# Substitutions in an antibody Fv against Rv0494

The target is the GntR-type helix-turn-helix domain of Rv0494 from Mycobacterium tuberculosis: QRVDERIATTIADAILDGVFPPGSTLPPERDLAERLGVNRTSLRQGLARLQQMGLIEVRHGSGSVVRDP

The starting binder is an antibody Fv: VH: EVQLVQSGAEVKKPGASVKVSCKASGYTFTDQIMHWVRQAPGQGLEWIGGINPGTGEAFYRRKFQGRVTMTADTSTSTVYMELSSLRSEDTAVYYCARIDYLGIELSFYWGQGTLVTVSS VL: DVQVTQSPSSLSASVGDRVTITCRSSQSVKSYNGYDRFSWYLHKPGKAPQLLIYEASRRASGVPDRFSGSGSGTDFTLTISSLQPEDFATYYCQQHSRRTRTFGQGTKVEIK

Predicted starting complex, target first:
Amino acid sequence: QRVDERIATTIADAILDGVFPPGSTLPPERDLAERLGVNRTSLRQGLARLQQMGLIEVRHGSGSVVRDP
Amino acid sequence: EVQLVQSGAEVKKPGASVKVSCKASGYTFTDQIMHWVRQAPGQGLEWIGGINPGTGEAFYRRKFQGRVTMTADTSTSTVYMELSSLRSEDTAVYYCARIDYLGIELSFYWGQGTLVTVSS
Amino acid sequence: DVQVTQSPSSLSASVGDRVTITCRSSQSVKSYNGYDRFSWYLHKPGKAPQLLIYEASRRASGVPDRFSGSGSGTDFTLTISSLQPEDFATYYCQQHSRRTRTFGQGTKVEIK
Repeated sequence: QRVDERIATTIADAILDGVFPPGSTLPPERDLAERLGVNRTSLRQGLARLQQMGLIEVRHGSGSVVRDP
Repeated sequence: EVQLVQSGAEVKKPGASVKVSCKASGYTFTDQIMHWVRQAPGQGLEWIGGINPGTGEAFYRRKFQGRVTMTADTSTSTVYMELSSLRSEDTAVYYCARIDYLGIELSFYWGQGTLVTVSS
Repeated sequence: DVQVTQSPSSLSASVGDRVTITCRSSQSVKSYNGYDRFSWYLHKPGKAPQLLIYEASRRASGVPDRFSGSGSGTDFTLTISSLQPEDFATYYCQQHSRRTRTFGQGTKVEIK
């Protein structure tokens, strides 16, 4: 499985289990990448997957916001 | 190193309440859900519920709703599970457990367990 | 709550045997991203449960390839292709499709 798919699944599980509530902002990309042990390029690809799936919304200058399902 | 240290064994009468604590260290307390699982003698694992220590939001298995309350104290990095209206079938070892959602692979960290005995 | 039925409750096997354990969930465990929120655990007395399989079929880190998971939606299987002495334990499946978690009843794998 690709690293970006793995990243997307891990964060999706966290959202669905209530670690990141709807309307909240995910940790900054640098912090997330460090905590997940991945480079920022792979993280951004994972976040793009999450946005495509409708779980998050990326905002200018603010980072990613968790969408209400 | 992640550690979950639970309060000591309890002996209770039917109808009483018990409150078990779980003190966490080795990670950012508010970043992870804390779960509670029990195992009655000769029985399997049974999930009771979990709490988001950052928001204070708890969620319970339906069979325990109305009898269980989970709370978190961020100043001491401690989660509590209180079970009321105790019955003999509530005799079990109670565990707190943490799942690491922000690693690539899931991992579990478990407390040492707290024996709760409910007897007349 | 989602119900999970695990079978068998126990089995006897010899080293080298192929072991199959099944679980059925009363509702689909798929998230809307298509992944199954379903796991398998190994538990020995006096030790913490060990995660074996997550997302129905993915082995956790350090888990030997003799452990495999299969199935989707409501029906799931754990297979141990060649049982080893350290594999005698109780196995649990678990779903977490709706924030709540439900363990199966457990399968005790005993030496024949």

The site combines helical target residues, including Arg6, Asp13, Asp17 and Arg35, with loop residues such as Gly18, Val19 and Phe20. Binder residues are marked heavy or light and numbered sequentially along each chain; unmarked residues belong to the target.

All structures and outcomes are computed, with no experimental confirmation. Each design is compared with its parent sequence, the best one so far.

## Light Arg58His

What's the binding verdict on light Arg58His? Indifferent: no real change is predicted.

Histidine keeps this CDR-L2 position's hydrogen bond to Gln1, rests against that residue and removes a positive charge near Arg6. Elsewhere, the salt bridge from light Glu55 to Arg6 disappears, so gains and losses may cancel. The parent sequence stays.

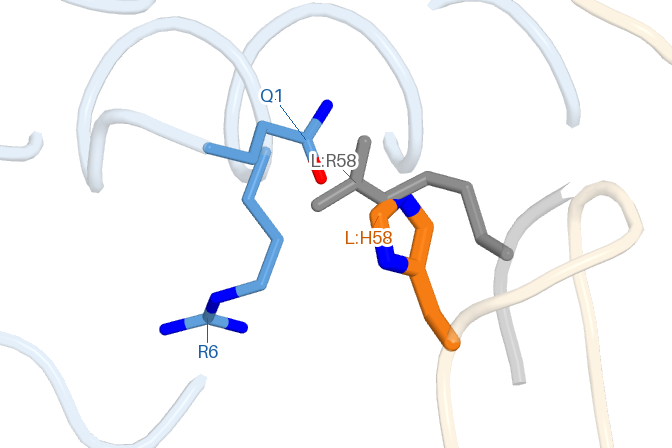
Light Arg58His, with the old side chain gray, the new one orange, and target Gln1 and Arg6 blue. Each close-up shows one of several predicted models, with close polar atoms joined by dashes; only those that persist from model to model count as bonds in the text.

## Heavy Ile104Pro, light Asn33Ser and light Arg99Leu

Do heavy Ile104Pro, light Asn33Ser and light Arg99Leu raise, lower or preserve binding? They are predicted to lower it.

In the parent sequence, light Arg99 lies against Asp17, while the other two residues only graze the target. The variant cannot be placed reliably, so contacts cannot explain the loss. All three substitutions are dropped.

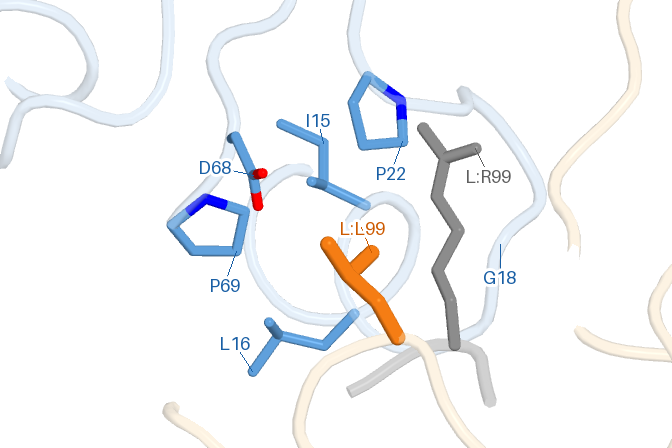
Light Arg99Leu with target Leu16, Gly18 and Pro69, the old binder overlaid on the new pose.

## Heavy Ile104Asp

How does heavy Ile104Asp alter the interaction? Its predicted strength is about the same.

The CDR-H3 isoleucine hardly reaches Arg6, whereas aspartate forms a salt bridge with it. However, the binder shifts and loses hydrogen bonds from heavy Asn52 to the Gly18 backbone and from heavy Tyr101 to Asp17, which may offset the new charge pair. Isoleucine stays.

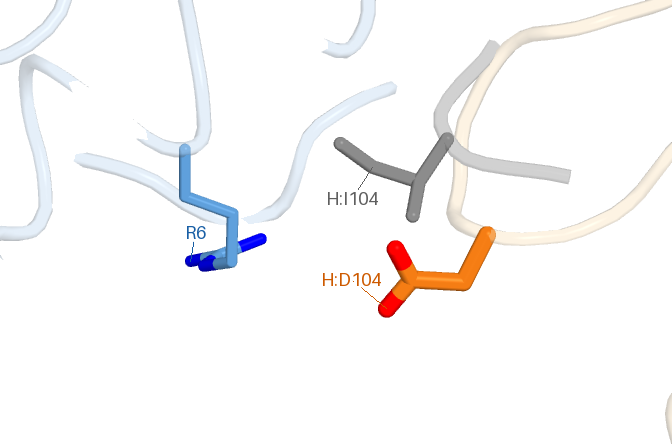
Heavy Ile104Asp with target Arg6, the old binder overlaid on the new pose.

## Heavy Tyr101Arg, light Arg58Gln and light Arg99Asp

Is combining heavy Tyr101Arg, light Arg58Gln and light Arg99Asp a gain, a loss or neutral? A large predicted loss, and the set is discarded.

Heavy Tyr101 ordinarily lies across Asp13, Ala14, Asp17 and Val19. Losing that ring could be costly, as could placing light Asp99 near the acidic Asp17. With no dependable pose, both remain guesses.

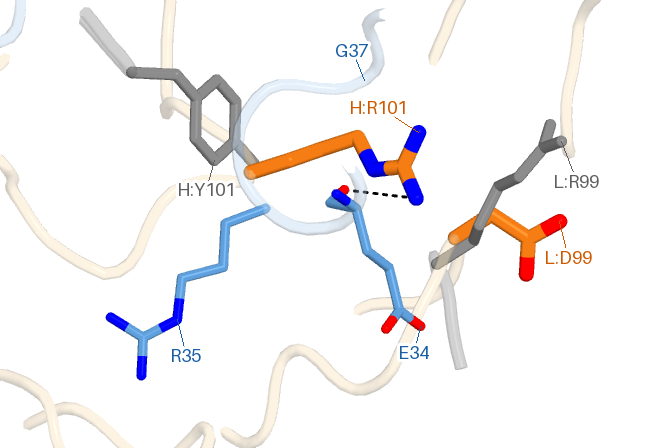
Heavy Tyr101Arg and light Arg99Asp with target Glu34, Arg35 and Gly37, the old binder overlaid on the new pose.

## Heavy Leu106Arg

What does heavy Leu106Arg do to affinity? It raises the predicted affinity.

Leucine at this CDR-H3 position has no lasting contact with the target. Arginine forms a salt bridge with Asp13, and its long, positive side chain plausibly suits this acidic helix face. Light His96 also gains a hydrogen bond to Asp17. This design becomes the parent sequence.

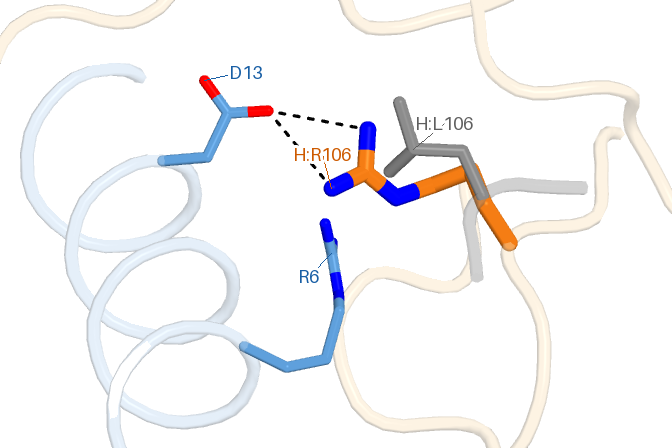
Heavy Leu106Arg with target Arg6 and Asp13.

## Heavy Ile33Val, heavy Leu102Phe and light Asn33Gly

Is the variant with heavy Ile33Val, heavy Leu102Phe and light Asn33Gly worth pursuing? Yes, it is predicted to bind better.

Heavy Val33 still sits on Gly18 and Val19. Heavy Phe102 keeps Phe20 and Arg35 as partners and exchanges Leu32 for Thr10 and Leu36. Light Gly33 largely lets go of Met53, while nearby light Tyr35 gains a hydrogen bond to Asp13. The overall fit may be closer, but no single substitution can take the credit. All three carry forward.

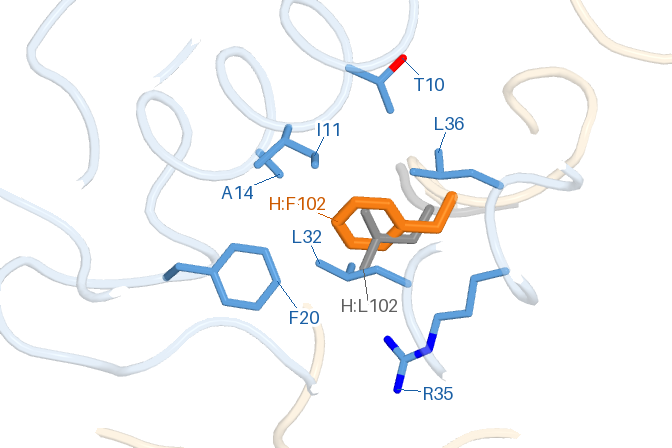
Heavy Leu102Phe with target Thr10, Phe20, Leu32, Arg35 and Leu36.

## Light Tyr32Leu, Tyr35Ile and Arg99Lys

What's the verdict on light Tyr32Leu, light Tyr35Ile and light Arg99Lys? Unfavorable: weaker predicted binding.

In CDR-L1, light Tyr32 spans Leu16, Met53, Leu55 and Pro69, whereas leucine reaches only Gly54. Light Ile35 loses the tyrosine's contacts with Ala12 and Asp13, and light Lys99 only brushes Asp17. Broad rings may cover this surface better than branched side chains, though the effects are not separated. None is kept.

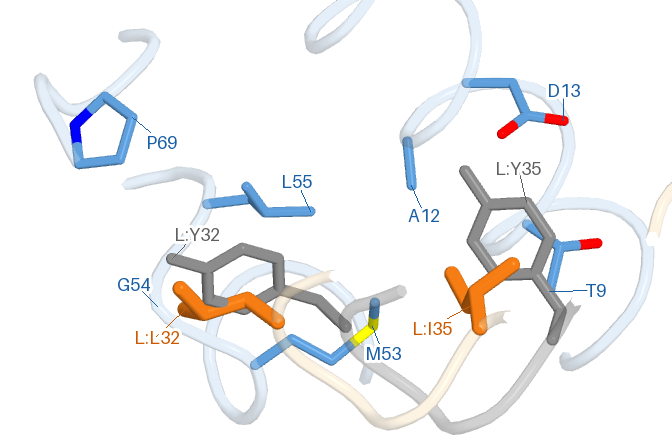
Light Tyr35Ile and Tyr32Leu with target Thr9, Asp13, Met53, Gly54 and Leu55.

## Heavy Gln32Met, heavy Phe59His and light His96Asn

Do heavy Gln32Met, heavy Phe59His and light His96Asn raise, lower or preserve binding? They lower computed binding and are set aside.

Both heavy positions are marginal to the interface before and after. In CDR-L3, light Asn96 lacks histidine's hydrogen bond to Asp17, and elsewhere light Tyr35 loses its bonds to Asp13. Poorer pairing with these aspartates may be responsible, despite a new bond from heavy His35 to Asp17.

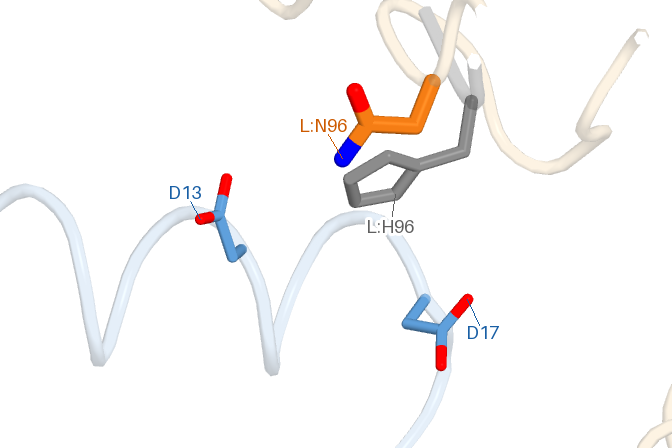
Light His96Asn with target Asp13 and Asp17.

## Light Gly33Trp

How does light Gly33Trp alter the interaction? It leaves the modelled strength essentially unaltered.

Tryptophan covers Leu16, Met53 and Leu55 and hydrogen-bonds to the Met53 backbone. But light Tyr32 loses Met53 and Leu55, and heavy Arg106 loses its salt bridge to Asp13. The new ring seems mainly to take over surface already in use. Glycine stays.

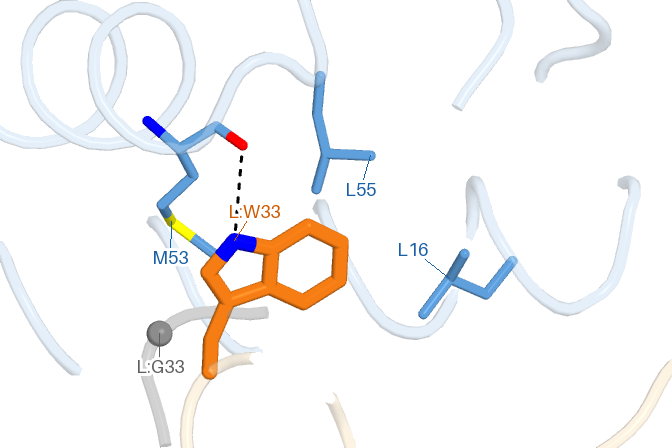
Light Gly33Trp with target Leu16, Met53 and Leu55.

## Light Arg58Gln

Is light Arg58Gln alone a gain, a loss or neutral? A predicted loss.

Arginine hydrogen-bonds to Gln1 and lies against Arg6 despite their like charges, while glutamine merely skims Gln1. Histidine, tolerated earlier, holds on to Gln1, suggesting that keeping contact here matters more than relieving repulsion. Arginine is retained.

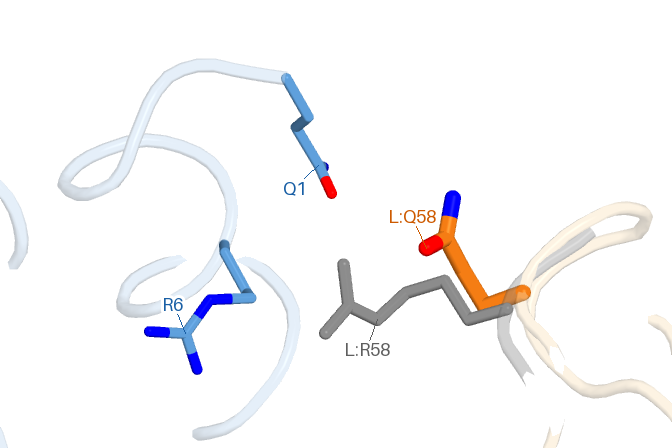
Light Arg58Gln with target Gln1 and Arg6.

## Heavy Val33Lys, heavy Phe59His and light Arg101Asn

What do heavy Val33Lys, heavy Phe59His and light Arg101Asn do to affinity? They lower it sharply in the prediction.

Heavy Lys33 brings a charge to nonpolar Val19 and loses Gly18, light Asn101 gives up a salt bridge to Asp17, and heavy His59 has no stable partner. The binder shifts, and heavy Tyr101 loses its hydrogen bond to Asp17. This combined disruption probably explains the drop, and the parent sequence stands.

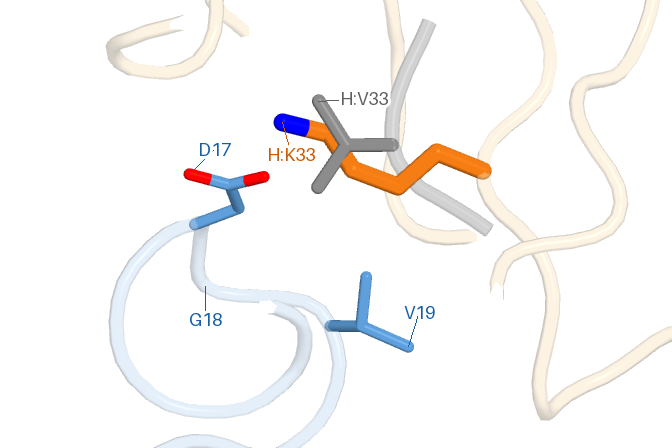
Heavy Val33Lys with target Asp17, Gly18 and Val19.

## Heavy Phe102Tyr

Is heavy Phe102Tyr worth pursuing? Not for binding, which is predicted to stay about the same.

Phenylalanine contacts Thr10, Phe20, Arg35 and Leu36; the more polar tyrosine keeps only Arg35. Neighboring heavy Tyr101 picks up Thr10 and a hydrogen bond to the Asp13 backbone, perhaps compensating. Phenylalanine remains.

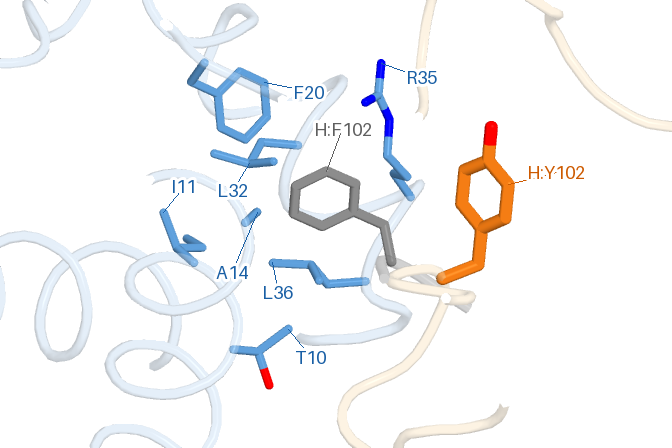
Heavy Phe102Tyr with target Thr10, Phe20, Arg35 and Leu36.

## Heavy Gln32Asn, heavy Phe102Leu and light Arg99Lys

What's the verdict on heavy Gln32Asn, heavy Phe102Leu and light Arg99Lys? Indifferent: computed binding hardly moves.

Heavy Asn32 settles against Val19, heavy Leu102 contacts Leu32 and Arg35, and light Lys99 leaves Asp17. The return to leucine suggests that heavy position 102 does not require a ring, although the other substitutions could mask a cost. The parent sequence is unchanged.

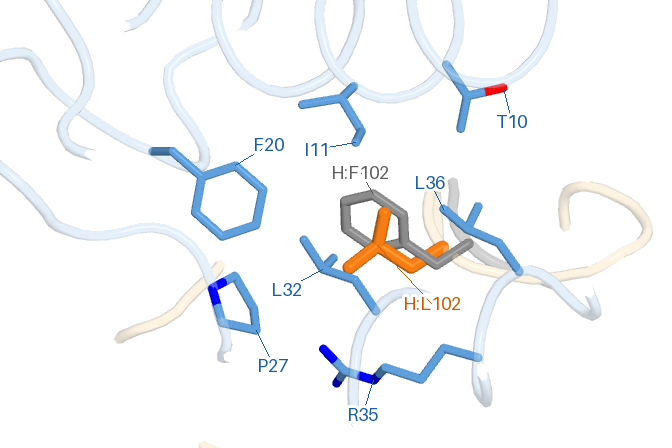
Heavy Phe102Leu with target Phe20, Leu32, Arg35 and Leu36.

## Heavy Val33His

Does heavy Val33His raise, lower or preserve binding? It is expected to lower it.

In CDR-H1, histidine keeps Val19 but trades Gly18 for Asp17, and elsewhere light Arg37 loses Leu16. Taken with isoleucine, valine and lysine, this suggests that the target loop prefers a branched, nonpolar partner here. Valine stays.

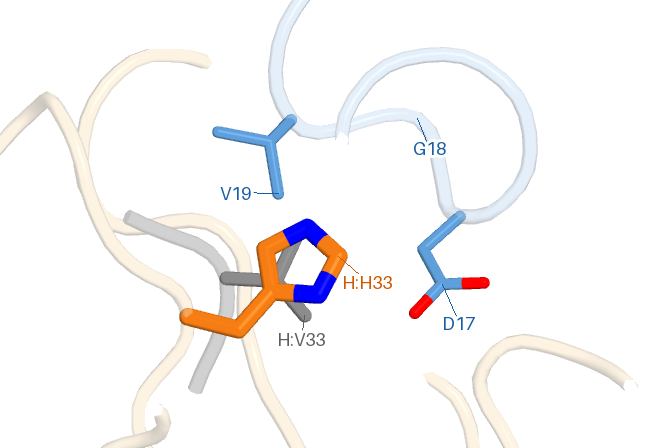
Heavy Val33His with target Asp17, Gly18 and Val19.

## Light Tyr35Phe, His96Arg and Arg101Trp

How do light Tyr35Phe, light His96Arg and light Arg101Trp alter the interaction? It is slightly enhanced in the prediction.

Light Phe35 still covers Thr9, Ala12 and Asp13 without tyrosine's hydrogen bonds. Light Arg96 exchanges a hydrogen bond to Asp17 for a salt bridge to Asp13. Light Trp101 scarcely meets Asp17, which loses its salt bridges to light positions 101 and 37 but gains a hydrogen bond from heavy His35. The gains may narrowly outweigh the losses, and all three substitutions enter the parent sequence.

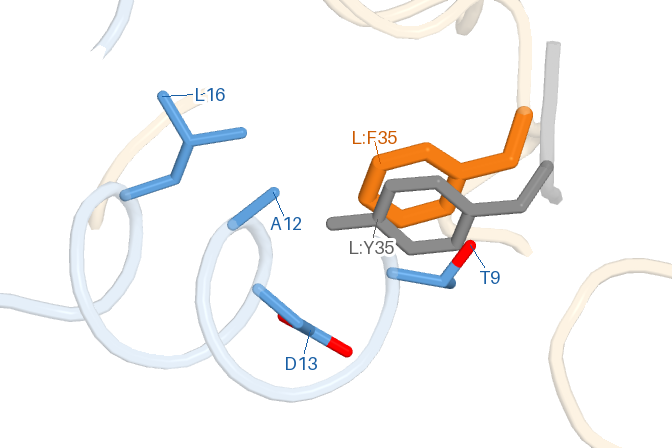
Light Tyr35Phe with target Thr9, Ala12, Asp13 and Leu16.

## Heavy Ile104Pro, light Ser31Phe and light Phe38Leu

Are heavy Ile104Pro, light Ser31Phe and light Phe38Leu together a gain, a loss or neutral? Neutral for predicted binding.

Light Phe31 rests on Leu16, which serine only grazes, but light Tyr32 loses Leu55 and Pro69, possibly cancelling the benefit. Neither heavy Pro104 nor light Leu38 engages the target consistently. The set is not adopted.

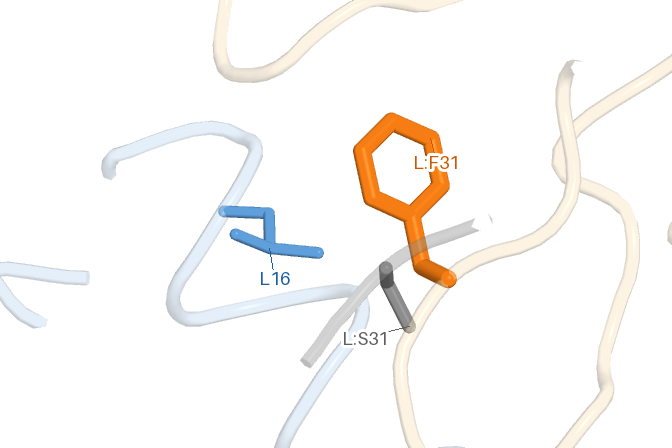
Light Ser31Phe with target Leu16.

## The resulting binder

Which design is best overall? It carries heavy Ile33Val, Leu102Phe and Leu106Arg with light Asn33Gly, Tyr35Phe, His96Arg and Arg101Trp. Its predicted binding is far better than that of the starting binder, with moderate confidence in the modelled interface.

Its sequence is: VH: EVQLVQSGAEVKKPGASVKVSCKASGYTFTDQVMHWVRQAPGQGLEWIGGINPGTGEAFYRRKFQGRVTMTADTSTSTVYMELSSLRSEDTAVYYCARIDYFGIERSFYWGQGTLVTVSS VL: DVQVTQSPSSLSASVGDRVTITCRSSQSVKSYGGFDRFSWYLHKPGKAPQLLIYEASRRASGVPDRFSGSGSGTDFTLTISSLQPEDFATYYCQQRSRRTWTFGQGTKVEIK

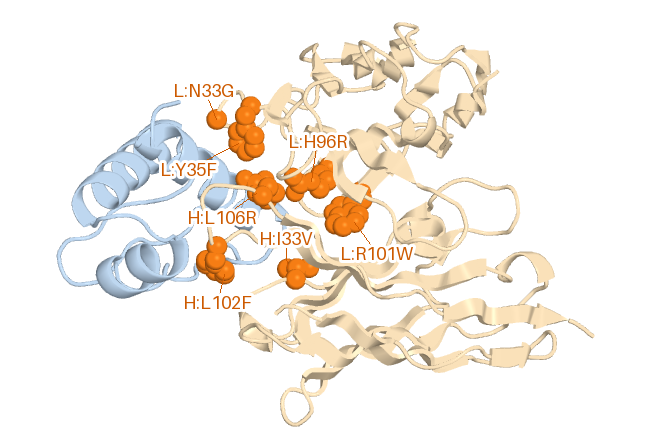
The whole final complex, with the target pale blue, the binder pale orange and side chains that differ from the start as orange spheres.

## What does this target want from a binder?

The predictions favor positive charge around target Asp13, supplied by heavy Arg106, light Arg37 and light Arg96. Only heavy Arg106 shows its benefit as a single substitution. Target Asp17 takes hydrogen bonds from heavy Tyr101 and heavy His35, while heavy Asp31 pairs with target Arg35.

Around this polar center, they favor a branched nonpolar residue at heavy 33, a sizeable hydrophobic or aromatic one at heavy 102, and arginine or histidine at light 58 to reach target Gln1. Rings at heavy 101, light 32 and light 35 also appear useful, though that evidence comes from combined substitutions.

They disfavor histidine and probably lysine at heavy 33, glutamine at light 58, and combinations that strip those rings. Extra bulk in CDR-L1 or a salt bridge to target Arg6 brings no predicted gain when existing contacts are lost in exchange.